# Minibinder design against a SiaC family protein

The target was a SiaC family regulatory phosphoprotein domain-containing protein from an unclassified Sulfurovum, possibly a single domain of it.

Target sequence: MTKLHIKATKSSPEILLDPTTHQHTLKGESYPENSLEFYREFFDWIDAYIDTLEDTQEVIFNIELIYFNSSSSKVLMDLFDIFDDACEEGKSIAVNWIYNEDNDAILEYGEEFAEDYENLKFNFVVI

Starting binder: QLLDEEMQRFIKTKVDKAKSIARSGLKLSPSDRELYQRILFFKGLGYRLSQAESEEERQEISEQNKPDYEADRAFLLAVIAEAEALQ

The two are predicted to dock like this:
Amino acid sequence: MTKLHIKATKSSPEILLDPTTHQHTLKGESYPENSLEFYREFFDWIDAYIDTLEDTQEVIFNIELIYFNSSSSKVLMDLFDIFDDACEEGKSIAVNWIYNEDNDAILEYGEEFAEDYENLKFNFVVI
Amino acid sequence: QLLDEEMQRFIKTKVDKAKSIARSGLKLSPSDRELYQRILFFKGLGYRLSQAESEEERQEISEQNKPDYEADRAFLLAVIAEAEALQ
Repeated sequence: MTKLHIKATKSSPEILLDPTTHQHTLKGESYPENSLEFYREFFDWIDAYIDTLEDTQEVIFNIELIYFNSSSSKVLMDLFDIFDDACEEGKSIAVNWIYNEDNDAILEYGEEFAEDYENLKFNFVVI
Repeated sequence: QLLDEEMQRFIKTKVDKAKSIARSGLKLSPSDRELYQRILFFKGLGYRLSQAESEEERQEISEQNKPDYEADRAFLLAVIAEAEALQ
């Protein structure tokens, strides 16, 4: 597999997926006009990546979003469903939820997500 | 002014309840979860607008998120109205 790099825009995050380091990043903000269209390539890559991932490989997914809308919240839920299922099957995936200390909403979203997923580990990283 | 003082206190109470439930390891009911998600969206958009560097940026973000904002506001007002009717 090759890296996937999508540059940030005003309304969509930078996406950096690295199958060599197994450290991945969503950074910026997310309120694209068509979330399904924007995230299609991202999910195609994620699905292929999980299929090839060895159970012993540690994977870190860094999520550093200052804001996301309702459709992007559903995108994150879909992503975390995939990760949680993979972890239940033995994969080693963790999410670093990165938040600014004065952004209560992002912290609270992360806490909500962490309660929803039994197998997926969330690490909270303040900046 | 989007929310008056009474509405703000109602929202804070619901947020504090949701946080307490989450920290105890219990799951929110479906209705409480929906309410909390609507409140979080409103708080998140408010924070993002406060970070805008210009009125043009603020207007652009507001316009792009207007359908979500109007839906959340309508939901919160309906919940408050139902709570007041039960008193």

Every structure and binding outcome here was computed, and nothing was measured.

## Round 1: G44A and E60K

Binder G44, in helix 2, grazed target Y67 and A105, while E60, in helix 3, formed a salt bridge with target K10. Predicted binding was weaker after the replacements, so the starting design remained the current lead. A44 rested against Y67, but K60 put a positive charge beside K10. Trading attraction for repulsion was a likely cost, although neither replacement was tried alone.

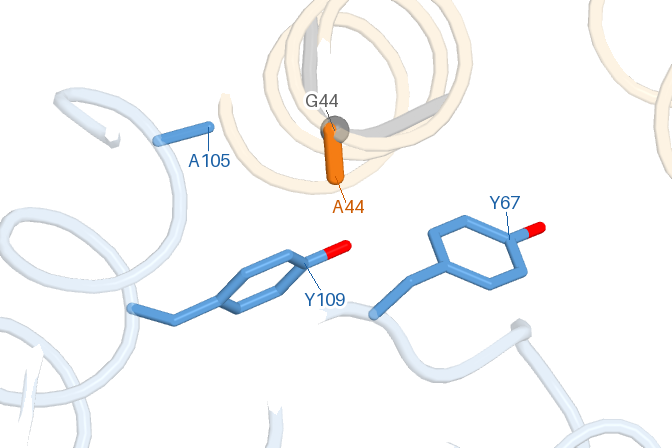
G44A with target Y67, A105 and Y109, with the old side chain gray, the new one orange and target residues blue. Dashes in these pictures mark polar contacts in a single prediction; the text goes by what most predictions agree on, which may be fewer bonds.

## Round 2: Y36L

Y36, in binder helix 2, hydrogen-bonded to target E108 and lay against E112. The leucine variant ranked about the same and was not kept. L36 still touched E112 but had no hydroxyl for E108, suggesting that this hydrogen bond was dispensable.

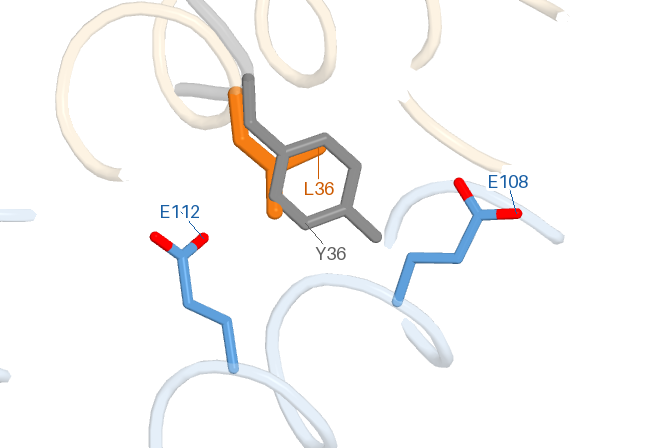
Y36L with target E108 and E112.

## Round 3: S62A and Q64A

In binder helix 3, S62 had no lasting target contact and Q64 leaned on target Y31. The double replacement ranked better and became the current lead. A62 stayed off the interface and A64 still met Y31, while binder F41 loosened from target Y67 and N69. The contacts did not explain the gain, though alanine's preference for helices may have helped.

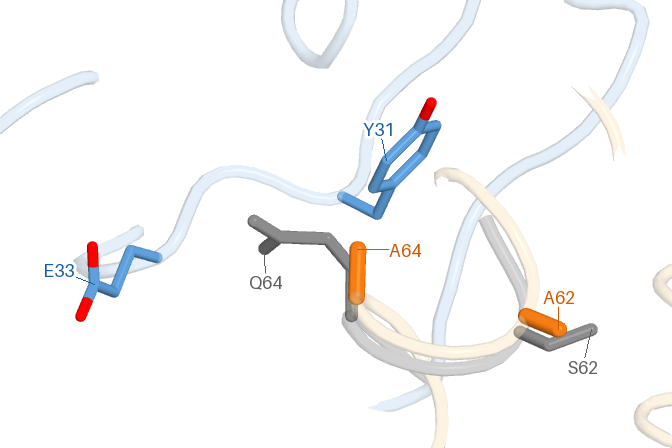
Q64A and S62A with target Y31 and E33.

## Round 4: K19Y and L45V

K19, in binder helix 1, only brushed target E108 in the current lead, and L45, in helix 2, sat against target Y67. The predicted effect was strongly negative, and the pair was dropped. Y19 hydrogen-bonded to E108 and V45 still reached Y67. However, binder Y47 lost a hydrogen bond to target D102, binder R48 left target I66, and binder N65 left target Y31. The shorter, branched valine or the bulky tyrosine may have shifted the binder.

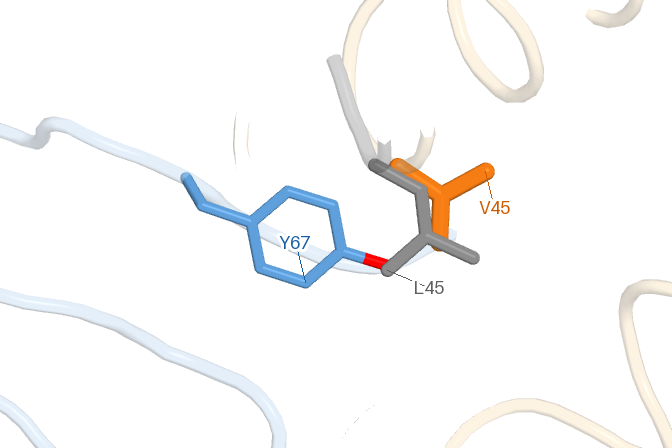
L45V with target Y67.

## Round 5: R33V and I61M

Binder R33, in helix 2, formed salt bridges with target E112 and D116, while I61, in helix 3, skimmed target Y31. This variant ranked worse and was set aside. M61 nestled against target Y31 and Y67, and binder F41 regained Y67, but V33 made no steady contact and the binder's Y47 lost its bond to D102. Removing a positive charge from an acidic patch probably outweighed the added packing.

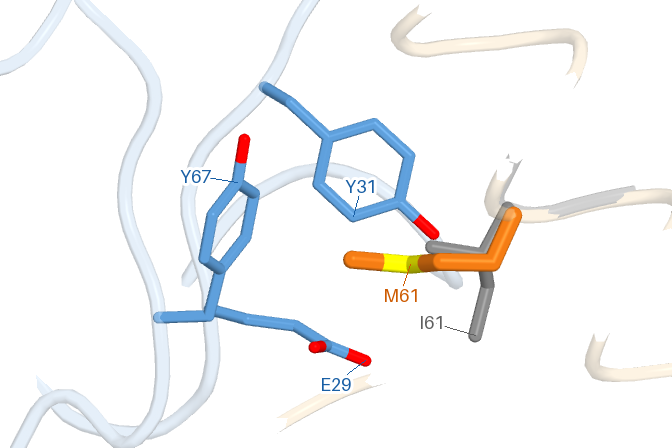
I61M with target E29, Y31 and Y67.

## Round 6: N65H

N65, in binder helix 3, touched target Y31 and Y67 and hydrogen-bonded to the latter. With histidine, predicted binding was much weaker, leaving the current lead in place. H65 touched both tyrosines without the hydrogen bond. Binder L45 and R48 lost contact with Y67, and Y47 lost its bond to target D102, although binder F41 gained target S70 and Y109. The larger ring apparently disturbed a fit that suited asparagine's small amide.

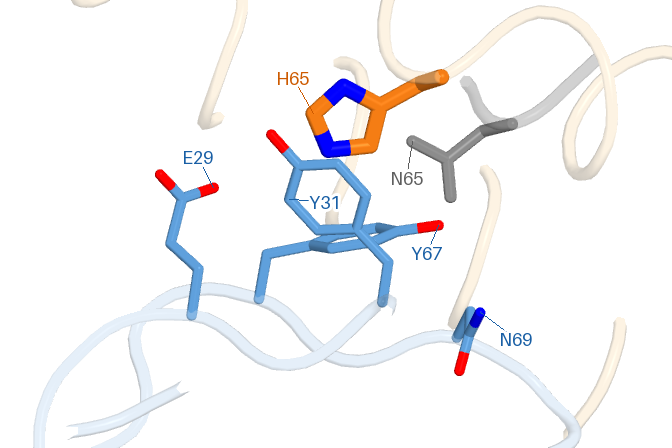
N65H with target E29, Y31, Y67 and N69.

## Round 7: R48Q

Binder R48, in helix 2, lay across target E29, I66 and Y67 and formed a salt bridge with E29. The replacement ranked far worse and was discarded. The binder could no longer be placed reliably on the target. Glutamine is shorter and neutral, so it probably could not supply arginine's combination of packing and charge pairing.

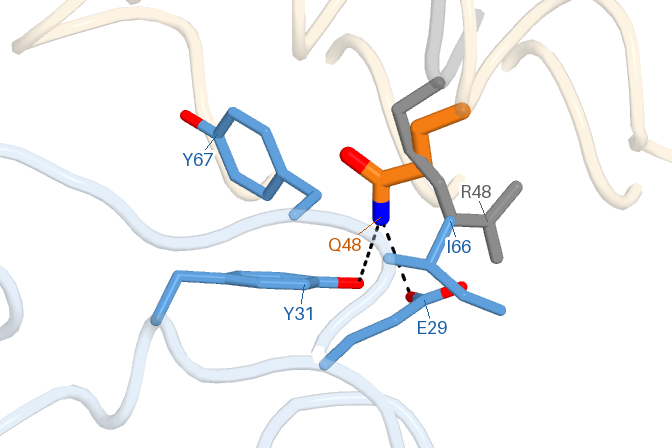
R48Q with target E29, Y31, I66 and Y67.

## Round 8: L40T and F41V

In binder helix 2, L40 rested on target E108 and Y109, and F41 lightly touched target Y67, S70 and Y109. The pair had a large negative predicted effect and was not adopted. T40 met target A105 and Y109, V41 met target N69 and Y109, and binder D68 gained a hydrogen bond to N69. Binder Y36 and Y47 lost their bonds to target E108 and D102, respectively. Two smaller, beta-branched residues may have filled the space poorly and strained the helix.

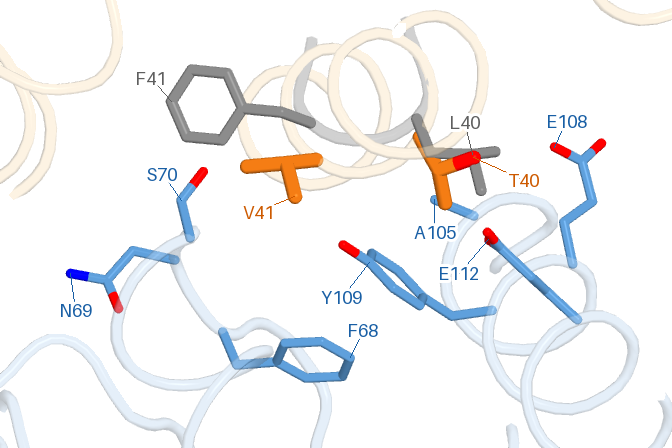
L40T and F41V with nearby target residues, including N69, A105, E108 and Y109.

## Round 9: K43Q, E60M and N65Q

Binder K43, in helix 2, formed a salt bridge with target E108, as E60 did with target K10. Binder N65 touched target Y31 and bonded to Y67. Predicted binding became much weaker, and the current lead stood. No trustworthy complex emerged. Neutralizing both charges and lengthening the amide could each have hurt, and their shares could not be separated.

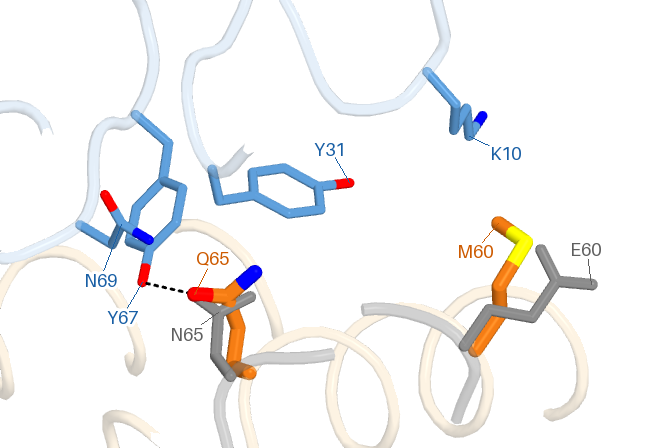
N65Q and E60M with target K10, Y31, Y67 and N69.

## Round 10: F41A and R48Q

Binder F41 grazed target Y67, S70 and Y109, while R48 paired with target E29 and covered I66 and Y67. The combination ranked far worse and was rejected. Its position on the target was uncertain. R48Q alone had done the same, so this round revealed little about F41A.

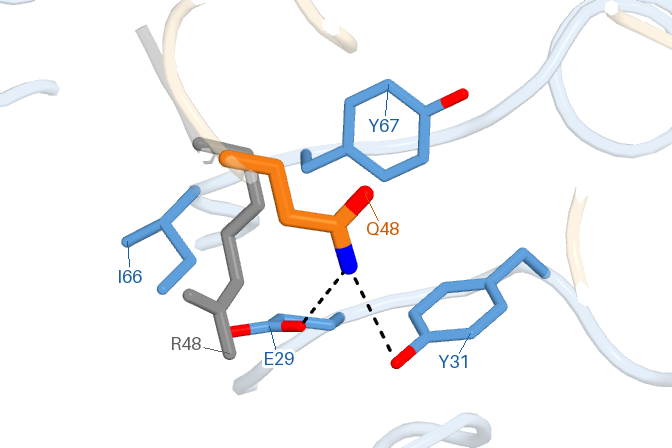
R48Q with target E29, Y31, I66 and Y67.

## Round 11: K19R and Q37V

Binder K19 made only slight contact with target E108, as did Q37, in helix 2, with target Y109 and E112. The predicted effect was sharply negative, so neither replacement was kept. R19 formed a salt bridge with E108, V37 just reached Y109, and binder Y47 lost its bond to target D102. These changes hardly explained so large a drop, though valine's poor helix propensity may have contributed.

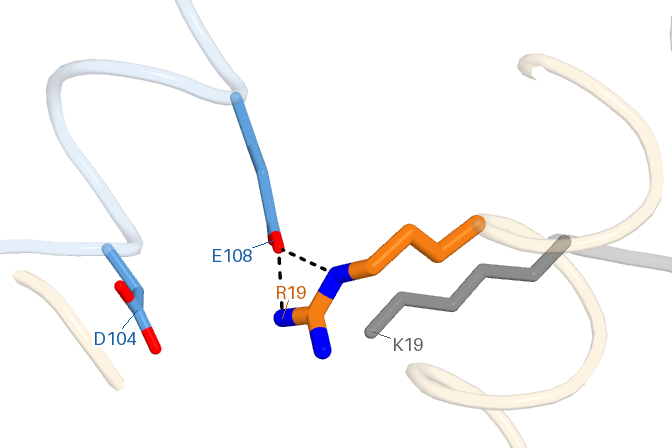
K19R with target D104 and E108.

## Round 12: R33K

Binder R33 paired with both E112 and D116 on the target. Predicted binding was essentially unchanged with lysine, and the current lead was retained. K33 kept only the D116 salt bridge. Together with round 5, this suggested that positive charge mattered more here than the particular side chain.

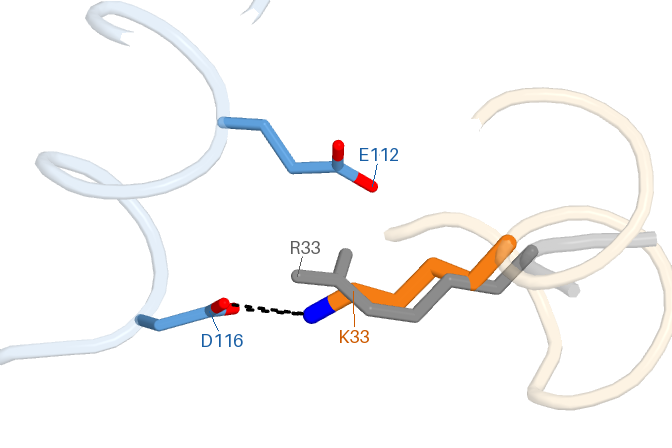
R33K with target E112 and D116.

## Round 13: Q37W and L40Y

Binder Q37 sat at the fringe of target Y109 and E112, and L40 pressed against target E108 and Y109. The aromatic pair ranked much worse and went no further. Neither W37 nor Y40 held a target contact, and binder Y36 and Y47 lost their bonds to target E108 and D102. The large rings probably did not fit against the target helix and displaced the binder.

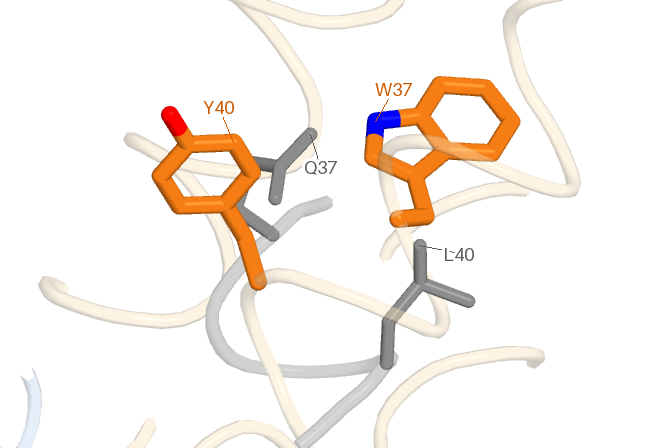
L40Y and Q37W, with the old binder laid onto the new pose and no target residue close enough to draw.

## Round 14: Y47I, R48V and N65Q

Y47, in binder helix 2, touched target D102 and N103 and hydrogen-bonded to D102. Binder R48 paired with target E29, and N65 bonded to target Y67. Predicted binding was far weaker, and all three replacements were dropped. The complex could not be modelled with confidence. Losing R48 may have been enough, given round 7.

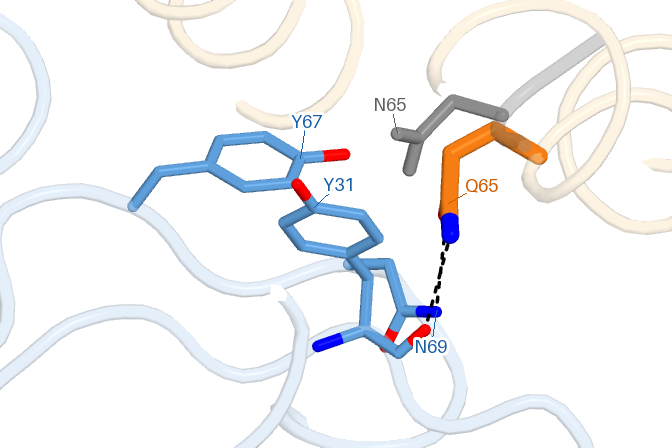
N65Q with target Y31, Y67 and N69.

## Round 15: L40N and L45K

Binder L40 lay against target E108 and Y109, and L45 against target Y67. A strongly negative predicted effect left the current lead unchanged. No dependable binding arrangement was found. A polar amide and a charged amine were probably poor substitutes for leucines covering tyrosine rings.

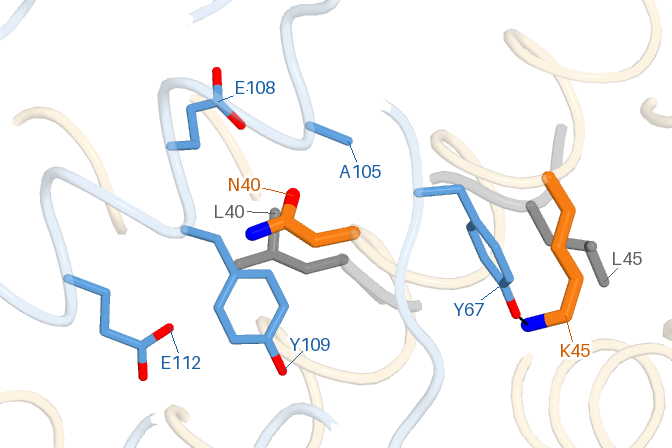
L40N and L45K with target Y67, A105, E108, Y109 and E112.

## Round 16: D32P

D32, near the start of binder helix 2, had no persistent target contact. Predicted binding was stronger with proline, and this variant became the current lead. P32 also stayed clear of the target, so contacts offered no explanation. Proline may have stiffened the start of the helix, or removing a negative charge may have helped near an acidic surface.

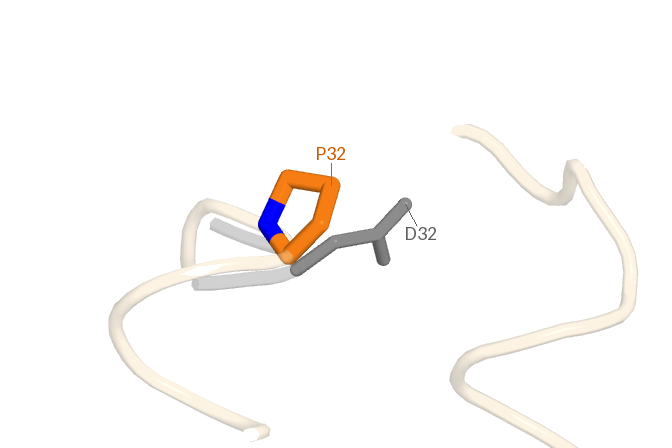
D32P, with no target residue close enough to draw.

## Round 17: M7L, Y47K and A64V

M7, in binder helix 1, lay off the interface. Binder Y47 bonded to target D102 and touched N103, and A64 met target Y31. The variant ranked far worse and was not carried forward. L7 made no steady contact, V64 kept Y31, and K47 touched N103 while bonding to the D102 backbone. Binder Q37 gained a hydrogen bond to target S73, and L40 reached target E112. Loss of the aromatic ring or a branched residue in helix 3 may have outweighed these additions.

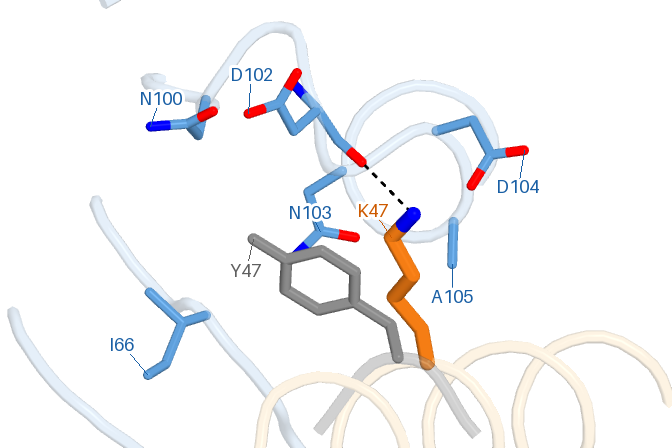
Y47K with nearby target residues, including N100, D102 and N103.

## Round 18: Q1M, R33K and Q51K

Q1, at the binder's N-terminus, had no lasting target contact. Binder R33 paired with target E112 and D116, and Q51, in helix 2, brushed target D102. The predicted effect was positive, and all three replacements entered the current lead. M1 stayed off the interface, K33 held both salt bridges, and K51 formed a new one with D102. Since R33K alone had been neutral in an earlier lead, Q51K was the likeliest contributor, though it was never isolated.

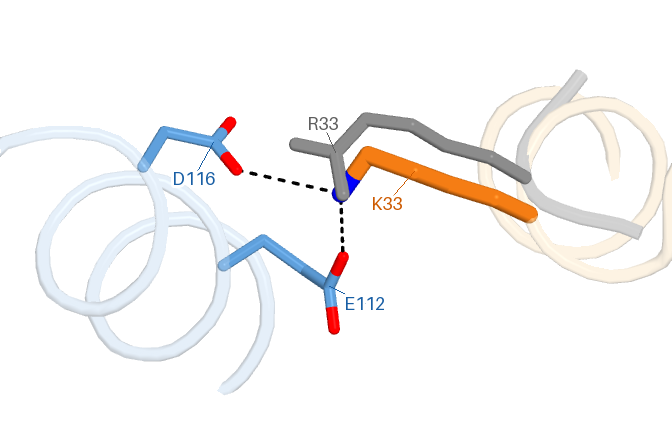
R33K with target E112 and D116.

## The final design

The best design combined Q1M, D32P, R33K, Q51K, S62A and Q64A. It ranked far better than the start, with a confidently predicted interface.

Final binder: MLLDEEMQRFIKTKVDKAKSIARSGLKLSPSPKELYQRILFFKGLGYRLSKAESEEERQEIAEANKPDYEADRAFLLAVIAEAEALQ

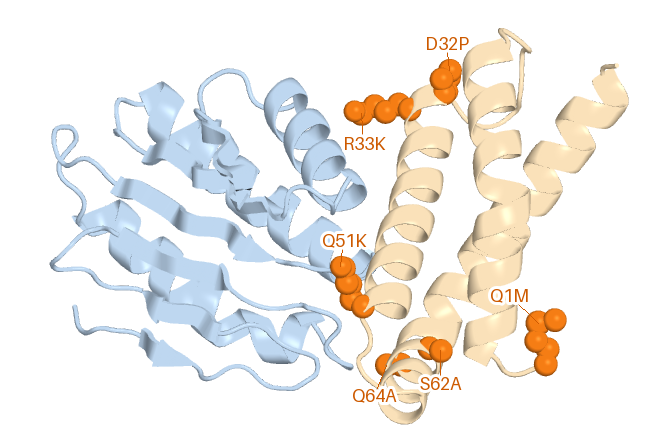
The final complex, with the target pale blue, the binder pale orange and side chains that differ from the start as orange spheres.

## What this target wants from a binder

The predictions favored positive charges along binder helix 2 facing the target's acidic residues: R48 at E29, K43 at E108, K51 at D102, and lysine or arginine at position 33 near E112 and D116. In helix 3, binder E60 complemented target K10.

Around the target's tyrosines, they favored a close fit: binder L40 at Y109, L45 at Y67, and the small A64 and N65 at Y31, with N65 also bonding to Y67. Binder F41 was retained, as was Y47, whose bond to target D102 vanished in many poorer variants. Binder position 36 tolerated leucine, and proline was favored at 32.

The clearest things to avoid were R48Q and N65H, each very costly alone in the predictions. Evidence from combined replacements also argued against polar or bulky residues at binder position 40, shorter or charged ones at 45, loss of charge at 33, and a positive charge facing target K10. New contacts did not rescue variants that disturbed the existing fit.